Researcher: Which surface does the binder cover? The target is the cobalamin biosynthesis protein CbiX from Desulfonatronospira, possibly just one domain of it.

Target: MSAQALIVLAHGSRNFRANQAFLEMVEKAGQESGEKNIFGAFFSLADPGLEDVVQKLCREGIEKIVVFPYFLLDGSHVEKDIPERVRLIGEKFPRVSFEVLSSLEHEPLMKSIVVDRARRLSM

Starting binder, an 85-residue minibinder: PTEQDLRDYPAGLKIVRVDLELLAEHPERVKRGFVNPADFERYKELLKKLDKAKPEEFKALKEEFLEFMERVYADAEEHERRQNQ

In silico complex, binder last:
């Protein structure tokens, strides 16, 4: 069985409580899913950074890391900076494979949430 | 605490453990986030308490930690603001 992990990657904020709430949401999602290797990380402005979590996971014997960008508006970060950062990190950890998923914005459920809120106007 | 025991904790224990590992791995980088050196010492103390806390103690200690860190962030923003004037 291949040891795998998910990193949910947010931009990061100068608002400590916002950063903490994000990390706690990721922890709760891990608990609800039953998956142990689910971690939050930040692209900038806060700890832990992406590489910090990758380093931890590699020390623990993880062989594949999936990166899920928790971004609602794509831009240079999602299109260029995250994939490039992952590539550079991967050069430092050659025994680990990486996959970068499409961002949160592109999840079909995001539209469904908006539809739900619109429908509540008639309730 | 075991994986089964984690259900009794408010969320945050994994965060504490990641923070402790980061502190051990990169202490000087972590220290640079604290304008006041005494706050860095308090940070280390609070993380240790949180890691050792029983489930019934964890919620109150976590709120103390969050309030402390909110002040640490406010101090850092004020320091940066003065540097950028």
């Amino acid at each position: 069985m291949s040891a795998q992990a998910l990193i949910v990657l947010a931009h990061g904020s100068r608002n400590f409580r916002a950063n903490q709430a994000f990390l706690e949401m990721v922890e709760k999602a891990g608990q609800e899913s039953g998956e142990k290797n689910i971690f939050g990380a930040f692209f900038s402005l806060a700890d832990p950074g992406l590489e910090d979590v990758v380093q931890k996971l590699c020390r623990e014997g993880i062989e594949k890391i999936v990166v899920f960008p928790y971004f609602l508006l794509d831009g240079s970060h999602v299109e260029k900076d995250i994939p490039e950062r992952v590539r550079l990190i991967g050069e430092k950890f050659p025994r680990v494979s990486f996959e970068v998923l499409s961002s949160l914005e592109h999840e079909p459920l995001m539209k469904s949430i908006v539809v739900d809120r619109a429908r509540r106007l008639s309730m | 605490p075991t994986e089964q025991d984690l259900r009794d904790y408010p969320a945050g224990l994994k965060i504490v453990r990641v923070d402790l590992e980061l502190l051990a791995e990169h202490p000087e980088r972590v220290k640079r986030g604290f304008v006041n050196p005494a706050d860095f010492e308090r940070y280390k103390e609070l993380l240790k308490k949180l890691d050792k806390a029983k489930p019934e103690e964890f919620k109150a200690l976590k709120e103390e930690f969050l309030e402390f860190m909110e002040r640490v962030y406010a101090d850092a923003e004020e320091h940066e603001r003065r540097q950028n004037q």

Modeller: It covers a largely charged face with a few hydrophobic patches. The binder's first helix lies across target Leu23, Glu27, Phe39 and Lys56, while its fourth meets target Arg14, Phe16 and Arg17. All structures and outcomes here are computed, not measured.

Researcher: Is binding predicted to be better with E3Y+L13P+E70V?

Modeller: No, far worse, with no reliable placement of the binder. Binder Glu3 and Leu13 only graze the target, but proline may disrupt the first helix, and Val70 cannot keep Glu70's salt bridge to target Arg17.

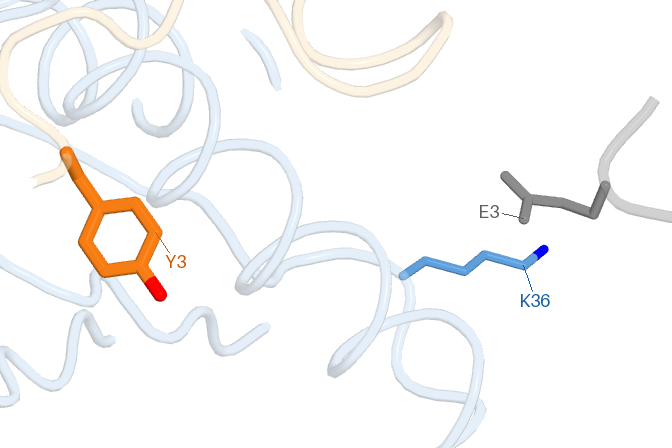
E3Y near target Lys36, overlaid on the earlier pose, with the old side chain gray, the new one orange and target residues blue. In every panel, a dashed line is a polar contact in that particular model; the description keeps to bonds found in a majority of the models.

Researcher: Does A11G+I15L make the binder less effective?

Modeller: Yes, much less in the prediction, and its position becomes uncertain. Binder Ala11 rests against target Glu24 and Lys28, and Ile15 against Leu23 and Glu24. Glycine may loosen the helix, while leucine's different branching may fit poorly.

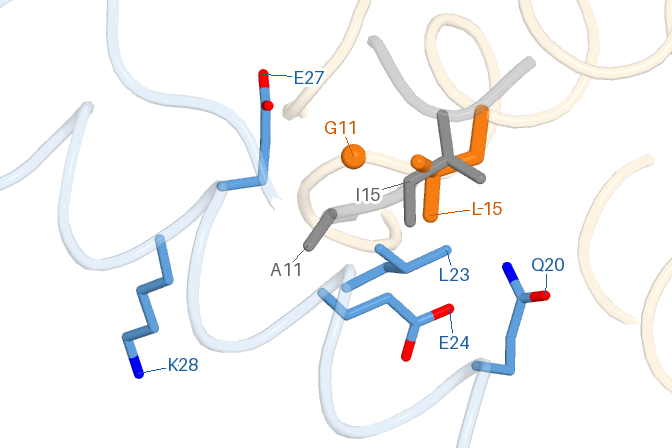
I15L and A11G with target Leu23, Glu24, Glu27 and Lys28.

Researcher: Does L66Q+E70Y help the binder stick?

Modeller: No, predicted binding is far worse, without a dependable pose. Binder Leu66 sits against target Phe16, Arg17 and Gln20. Polar glutamine probably suits that patch less, and Tyr70 gives up the charge that pairs with Arg17.

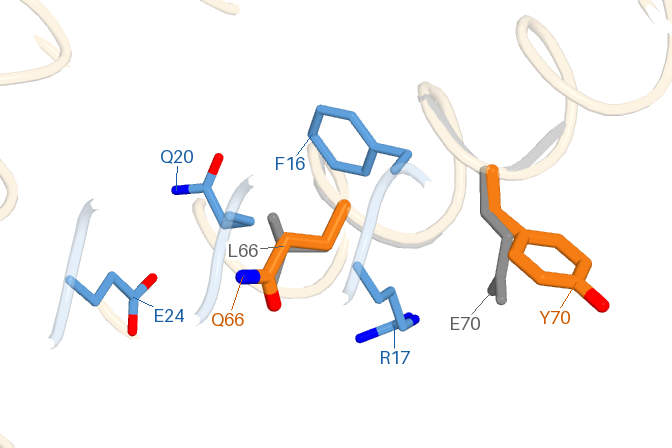
L66Q and E70Y overlaid on the earlier pose, near target Phe16, Arg17 and Gln20.

Researcher: What consequence does I15V+Q83E have?

Modeller: Essentially none for predicted binding, so the starting design stays. The binder's smaller Val15 keeps target Leu23 but loses Glu24, which binder Lys62 now leans on. Binder position 83 makes no lasting contact either way.

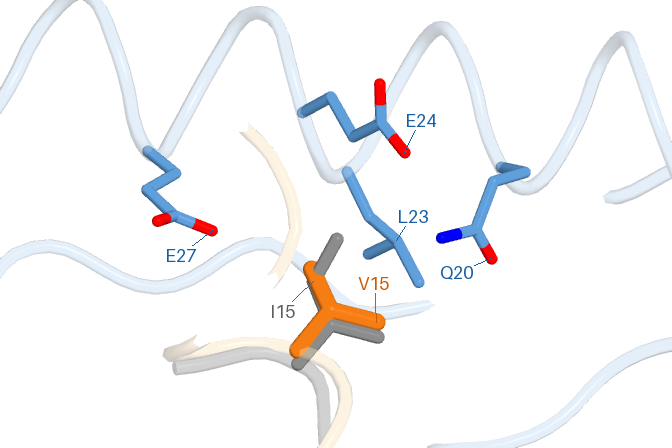
I15V with target Gln20, Leu23, Glu24 and Glu27.

Researcher: Give the expected outcome of A11R+K62S+E77K.

Modeller: Likely severely impaired, and no clear pose emerges. Arginine may crowd the space binder Ala11 occupies, Ser62 forfeits the salt bridge to target Glu24, and Lys77 brings positive charge near target Arg14. Their effects cannot be separated here.

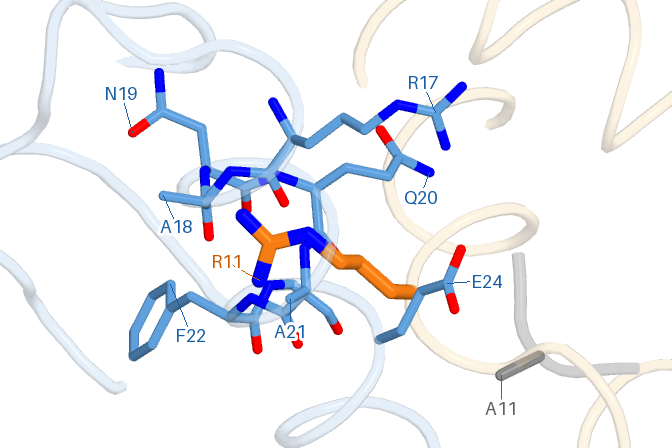
A11R overlaid on the earlier pose, with target residues Arg17 through Glu24.

Researcher: Does the binder bind better with E63R+M69D?

Modeller: No, it is predicted to bind far worse and has no convincing placement. Binder Glu63 pairs with target Arg17, which arginine would presumably repel. Asp69 puts a charge where the binder's methionine covers the hydrophobic ring of target Phe16.

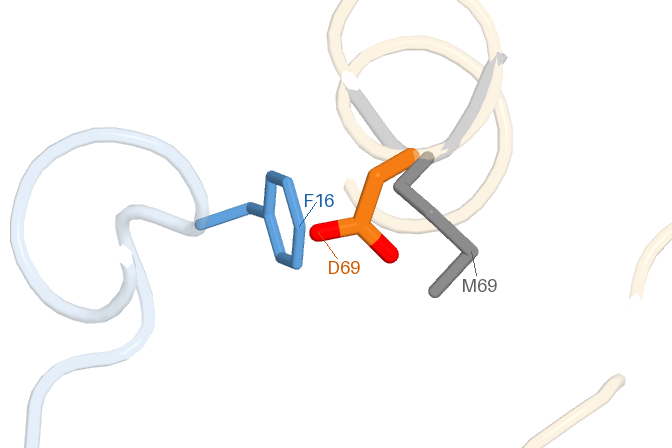
M69D overlaid on the earlier pose, beside target Phe16.

Researcher: Does E25T+L66F render it less effective?

Modeller: No, more effective by prediction, and this becomes the working design. Binder Phe66 meets target Phe16, Arg17 and Gln20 as leucine does, perhaps filling the space better. Thr25 gives up glutamate's hydrogen bond to target Gln55 and salt bridge to Arg59.

The first helix also changes its contacts: binder Asp8 and Lys14 gain salt bridges to target Lys28 and Glu27 respectively, while binder Ala11 and Gly12 lose their hold. Neither mutation can take sole credit.

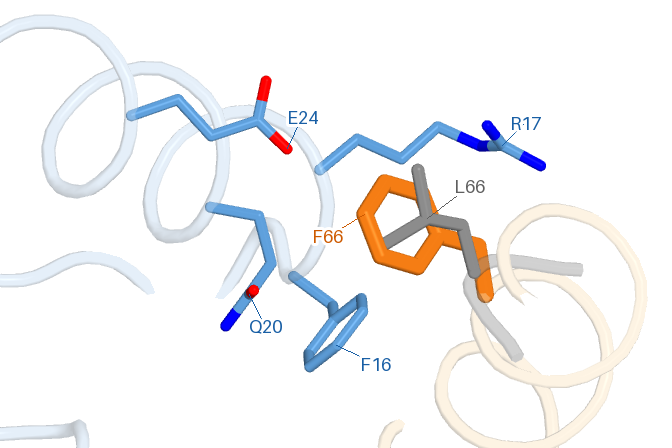
L66F with target Phe16, Arg17, Gln20 and Glu24.

Researcher: Does K14R+L22V+D51S make it stick better?

Modeller: Yes, predicted binding improves, making this the working design. Binder Arg14 keeps lysine's contacts: packing on target Glu27 and Phe39, the Glu27 salt bridge and a hydrogen bond to the Lys36 backbone. Val22 retains target Asp52 but releases Asp47, and Ser51 is outside the interface.

The gain may come from neighbouring residues settling in, as binder Ala11 reaches target Glu27, Val18 meets Lys56 and Thr25 hydrogen-bonds to Arg59.

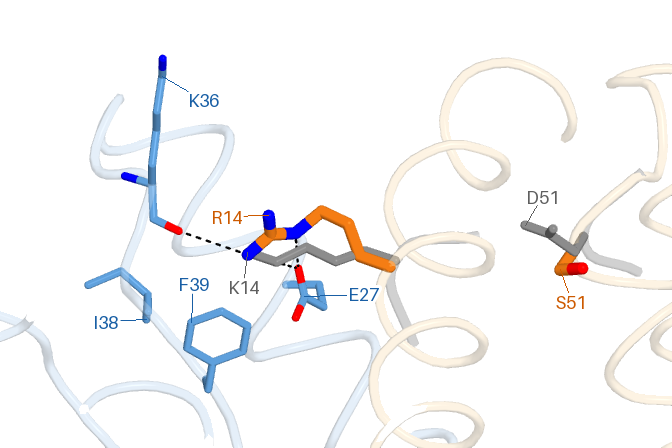
K14R and D51S, with target Glu27, Lys36, Ile38 and Phe39.

Researcher: What does E67T+D75E do to binding?

Modeller: It is predicted to stay about the same, so neither mutation is kept. Binder position 67 only brushes target Arg17 before and after, and 75 has no persistent contact. Binder Thr25 loses its hydrogen bond to target Arg59, apparently at little cost.

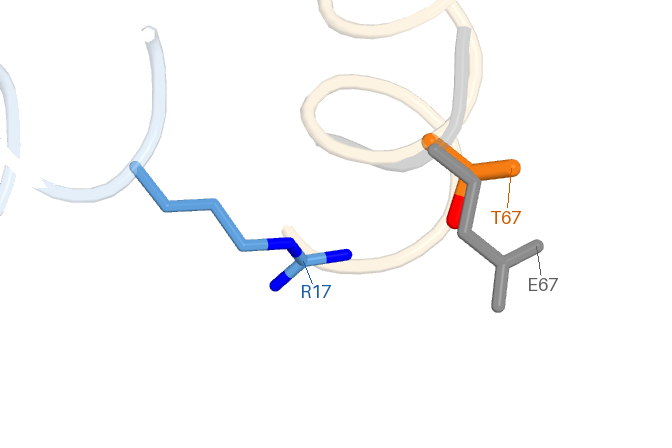
E67T beside target Arg17.

Researcher: How is R14Q+V22Y+R29F expected to compare with the working design?

Modeller: Likely far weaker. The binder shifts, and none of the new side chains holds the target. Binder Arg14's salt bridge to target Glu27 goes, as do Arg29's to Asp47 and Asp52, Val22's contact with Asp52, and Val18's with Phe39, Pro48 and Lys56. The positive charges plausibly anchor this side, though bulky Tyr22 may also dislodge it.

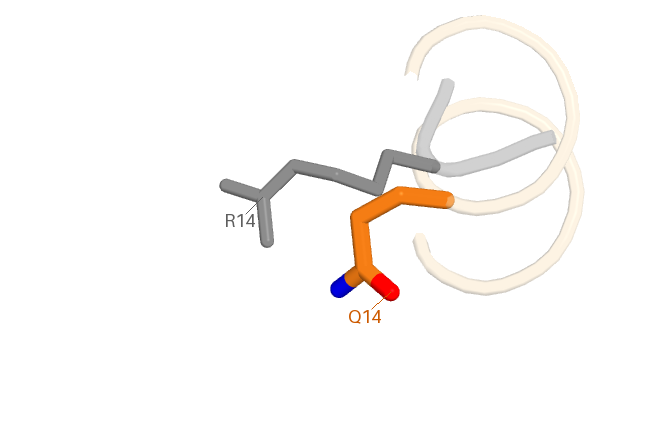
R14Q with the old binder overlaid on the new pose, and no target residue near enough to draw.

Researcher: Is binding better with V18R+L20R+V30I?

Modeller: No, the prediction is far worse and the pose unreliable. Binder Val18 nestles among target Phe39, Pro48 and Lys56, where a long, positive arginine probably fits badly. Binder Leu20 has no stable target contact, and Val30 just skims target Asp47.

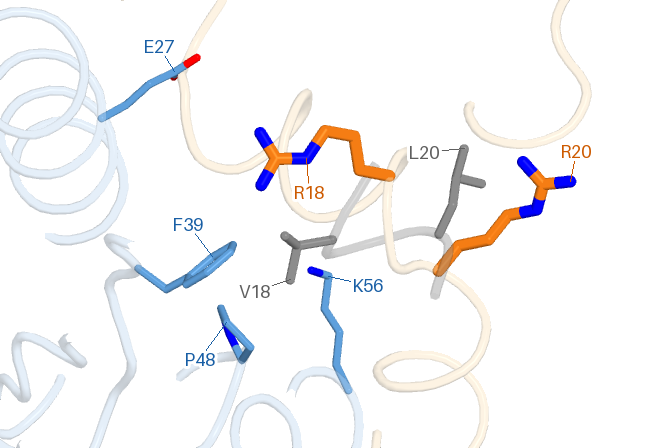
V18R and L20R, with target Glu27, Phe39, Pro48 and Lys56.

Researcher: Does E21D+E70D make the binder less effective?

Modeller: Yes, predicted binding is weaker. The binder's shorter Asp21 keeps the salt bridge to target Arg59 and avoids the like charge of Glu60, but loses the bridge to Lys56. Binder Thr25 also lets go of Arg59. Asp70 still pairs with target Arg17, so lost reach at 21 is the more visible explanation.

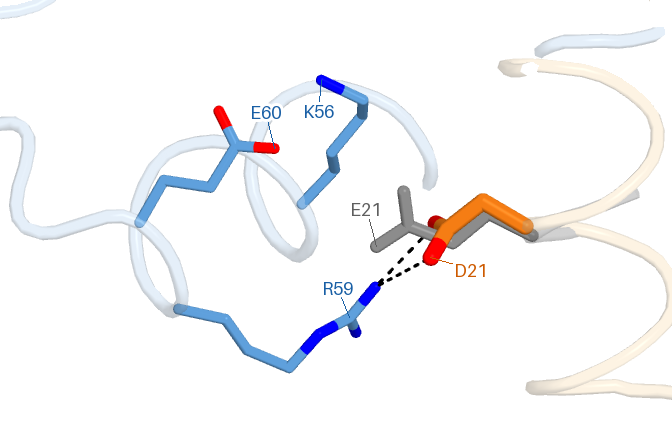
E21D with target Lys56, Arg59 and Glu60.

Researcher: Does V22A+F65I help it stick?

Modeller: No, modelled binding is much worse, with no trustworthy pose. Binder Val22 touches target Asp52, and Phe65 lies against target Phe16. Both replacements are smaller and may leave gaps, and isoleucine also removes a ring-to-ring contact.

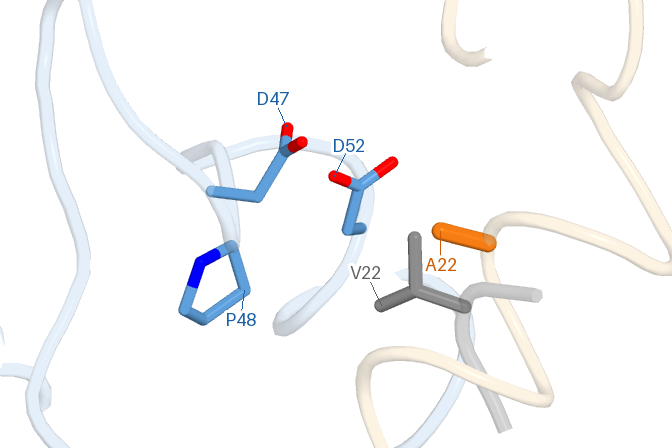
V22A with target Asp47, Pro48 and Asp52.

Researcher: What follows from A11V+F66L+E70D?

Modeller: Predicted binding becomes far weaker. Yet binder Val11 adds target Glu24 and Lys28 to its Glu27 contact, and Leu66 and Asp70 keep the same partners. Binder Arg14 comes off target Phe39, but the contacts do not explain so large a drop.

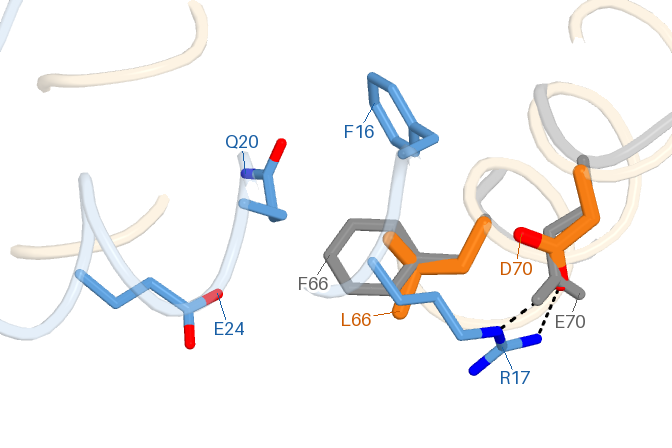
F66L and E70D with target Phe16, Arg17, Gln20 and Glu24.

Researcher: Give the expected outcome of D5E+P10A+V30I.

Modeller: Likely improved, and it becomes the working design. The mutated residues hardly engage: binder Glu5 has no lasting contact, while Ala10 and Ile30 skim target Gln31 and Asp47 like their predecessors. Binder Arg7 gains a backbone hydrogen bond with Gln31. Replacing proline may steady the first helix, although no variant isolates that.

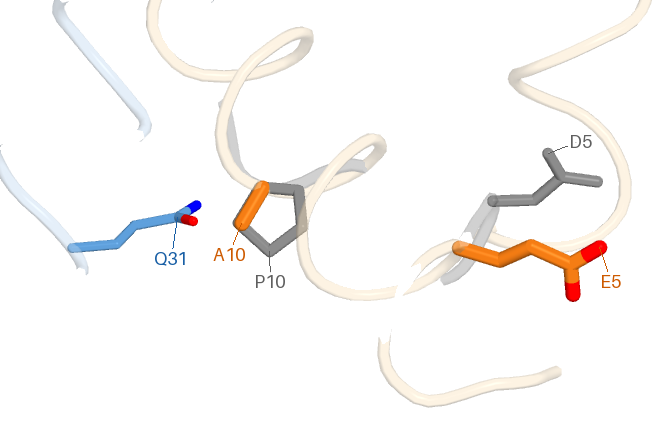
P10A and D5E, with target Gln31.

Researcher: Does the binder bind better with I15V+E70I+E77W?

Modeller: No, far worse in the prediction, and it cannot be placed with confidence. Binder Ile15 touches target Leu23, Glu24 and Glu27, but valine is tolerated there in an earlier variant. Suspicion therefore falls more on Ile70, which cannot form the salt bridge to target Arg17, or bulky Trp77, replacing a glutamate against target Arg14.

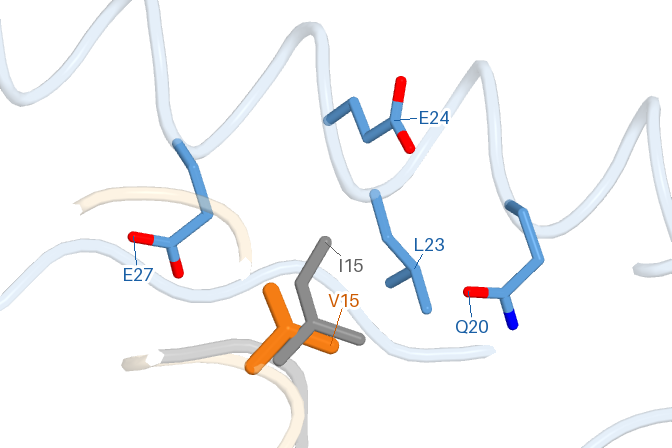
I15V overlaid on the earlier pose, near target Leu23, Glu24 and Glu27.

Researcher: Does E67D+E77K render it less effective?

Modeller: No, it is predicted to be about equally effective, and the working design stands. Binder Asp67 turns a glancing contact with target Arg17 into a salt bridge, while Lys77 loses glutamate's contact with target Arg14. The changes may offset each other, or both may matter little.

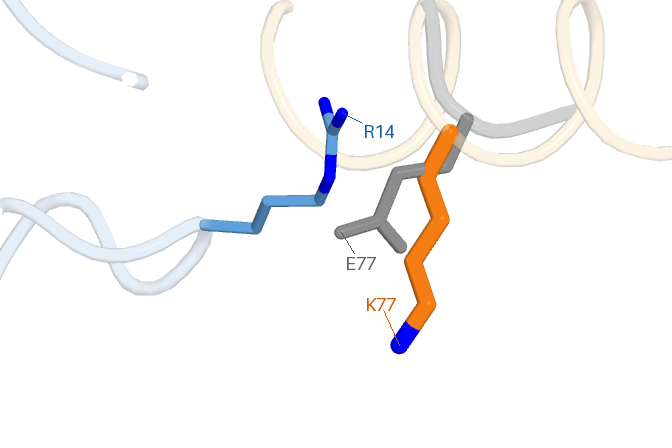
E77K with target Arg14.

Researcher: Does D8W+E21W+I30E make it stick better?

Modeller: No, predicted binding is far worse. Binder Trp8 rests on target Lys28 and Trp21 on Asp52, Gln55 and Lys56, but the salt bridges to Lys28, Lys56 and Arg59 vanish. Binder Glu30 also puts a negative charge near target Asp47. Bulk seems a poor substitute for matched charge here.

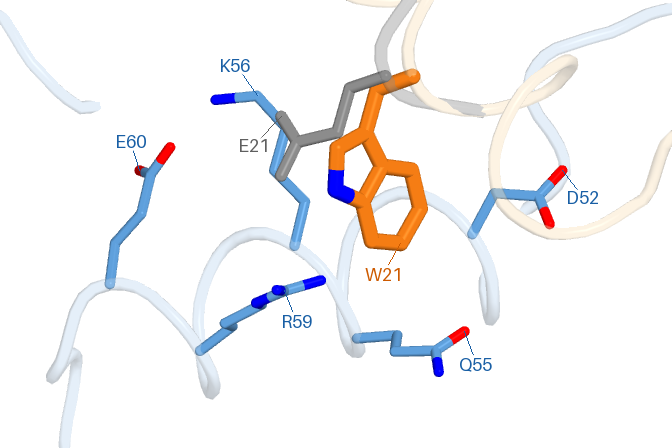
E21W with target Asp52, Gln55, Lys56, Arg59 and Glu60.

Researcher: Which design is best overall?

Modeller: The one carrying D5E+P10A+K14R+L22V+E25T+V30I+D51S+L66F. It is predicted to bind far better than the start, with a confidently modelled interface.

Final binder: PTEQELRDYAAGLRIVRVDLEVLATHPERIKRGFVNPADFERYKELLKKLSKAKPEEFKALKEEFFEFMERVYADAEEHERRQNQ

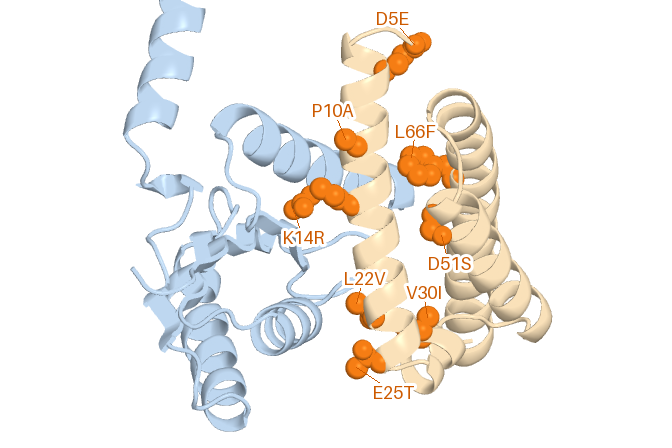
The whole final complex, with the target pale blue, the binder pale orange and side chains that differ from the start as orange spheres.

Researcher: What does this target want from a binder?

Modeller: The predictions favor hydrophobic contacts bordered by complementary charges, though most evidence comes from combined mutations. Binder Phe65, Phe66, Met69 and Tyr73 cover target Phe16. Along the first helix, the favored residues are a small Ala11, isoleucine or valine at 15 against target Leu23, and a compact Val18 against Phe39 and Pro48.

The favored positive charges are binder Arg14 facing target Glu27, Arg29 facing Asp47 and Asp52, and Lys62 facing Glu24. The negative ones are binder Asp8 facing target Lys28, Glu21 facing Lys56 and Arg59, Glu63 and Glu70 facing Arg17, and Glu80 facing Arg14.

The predictions argue against charged residues on the hydrophobic patches, trading central salt bridges for bulk, and shortening binder Glu21. Binder positions 67, 75 and 83 appear more forgiving.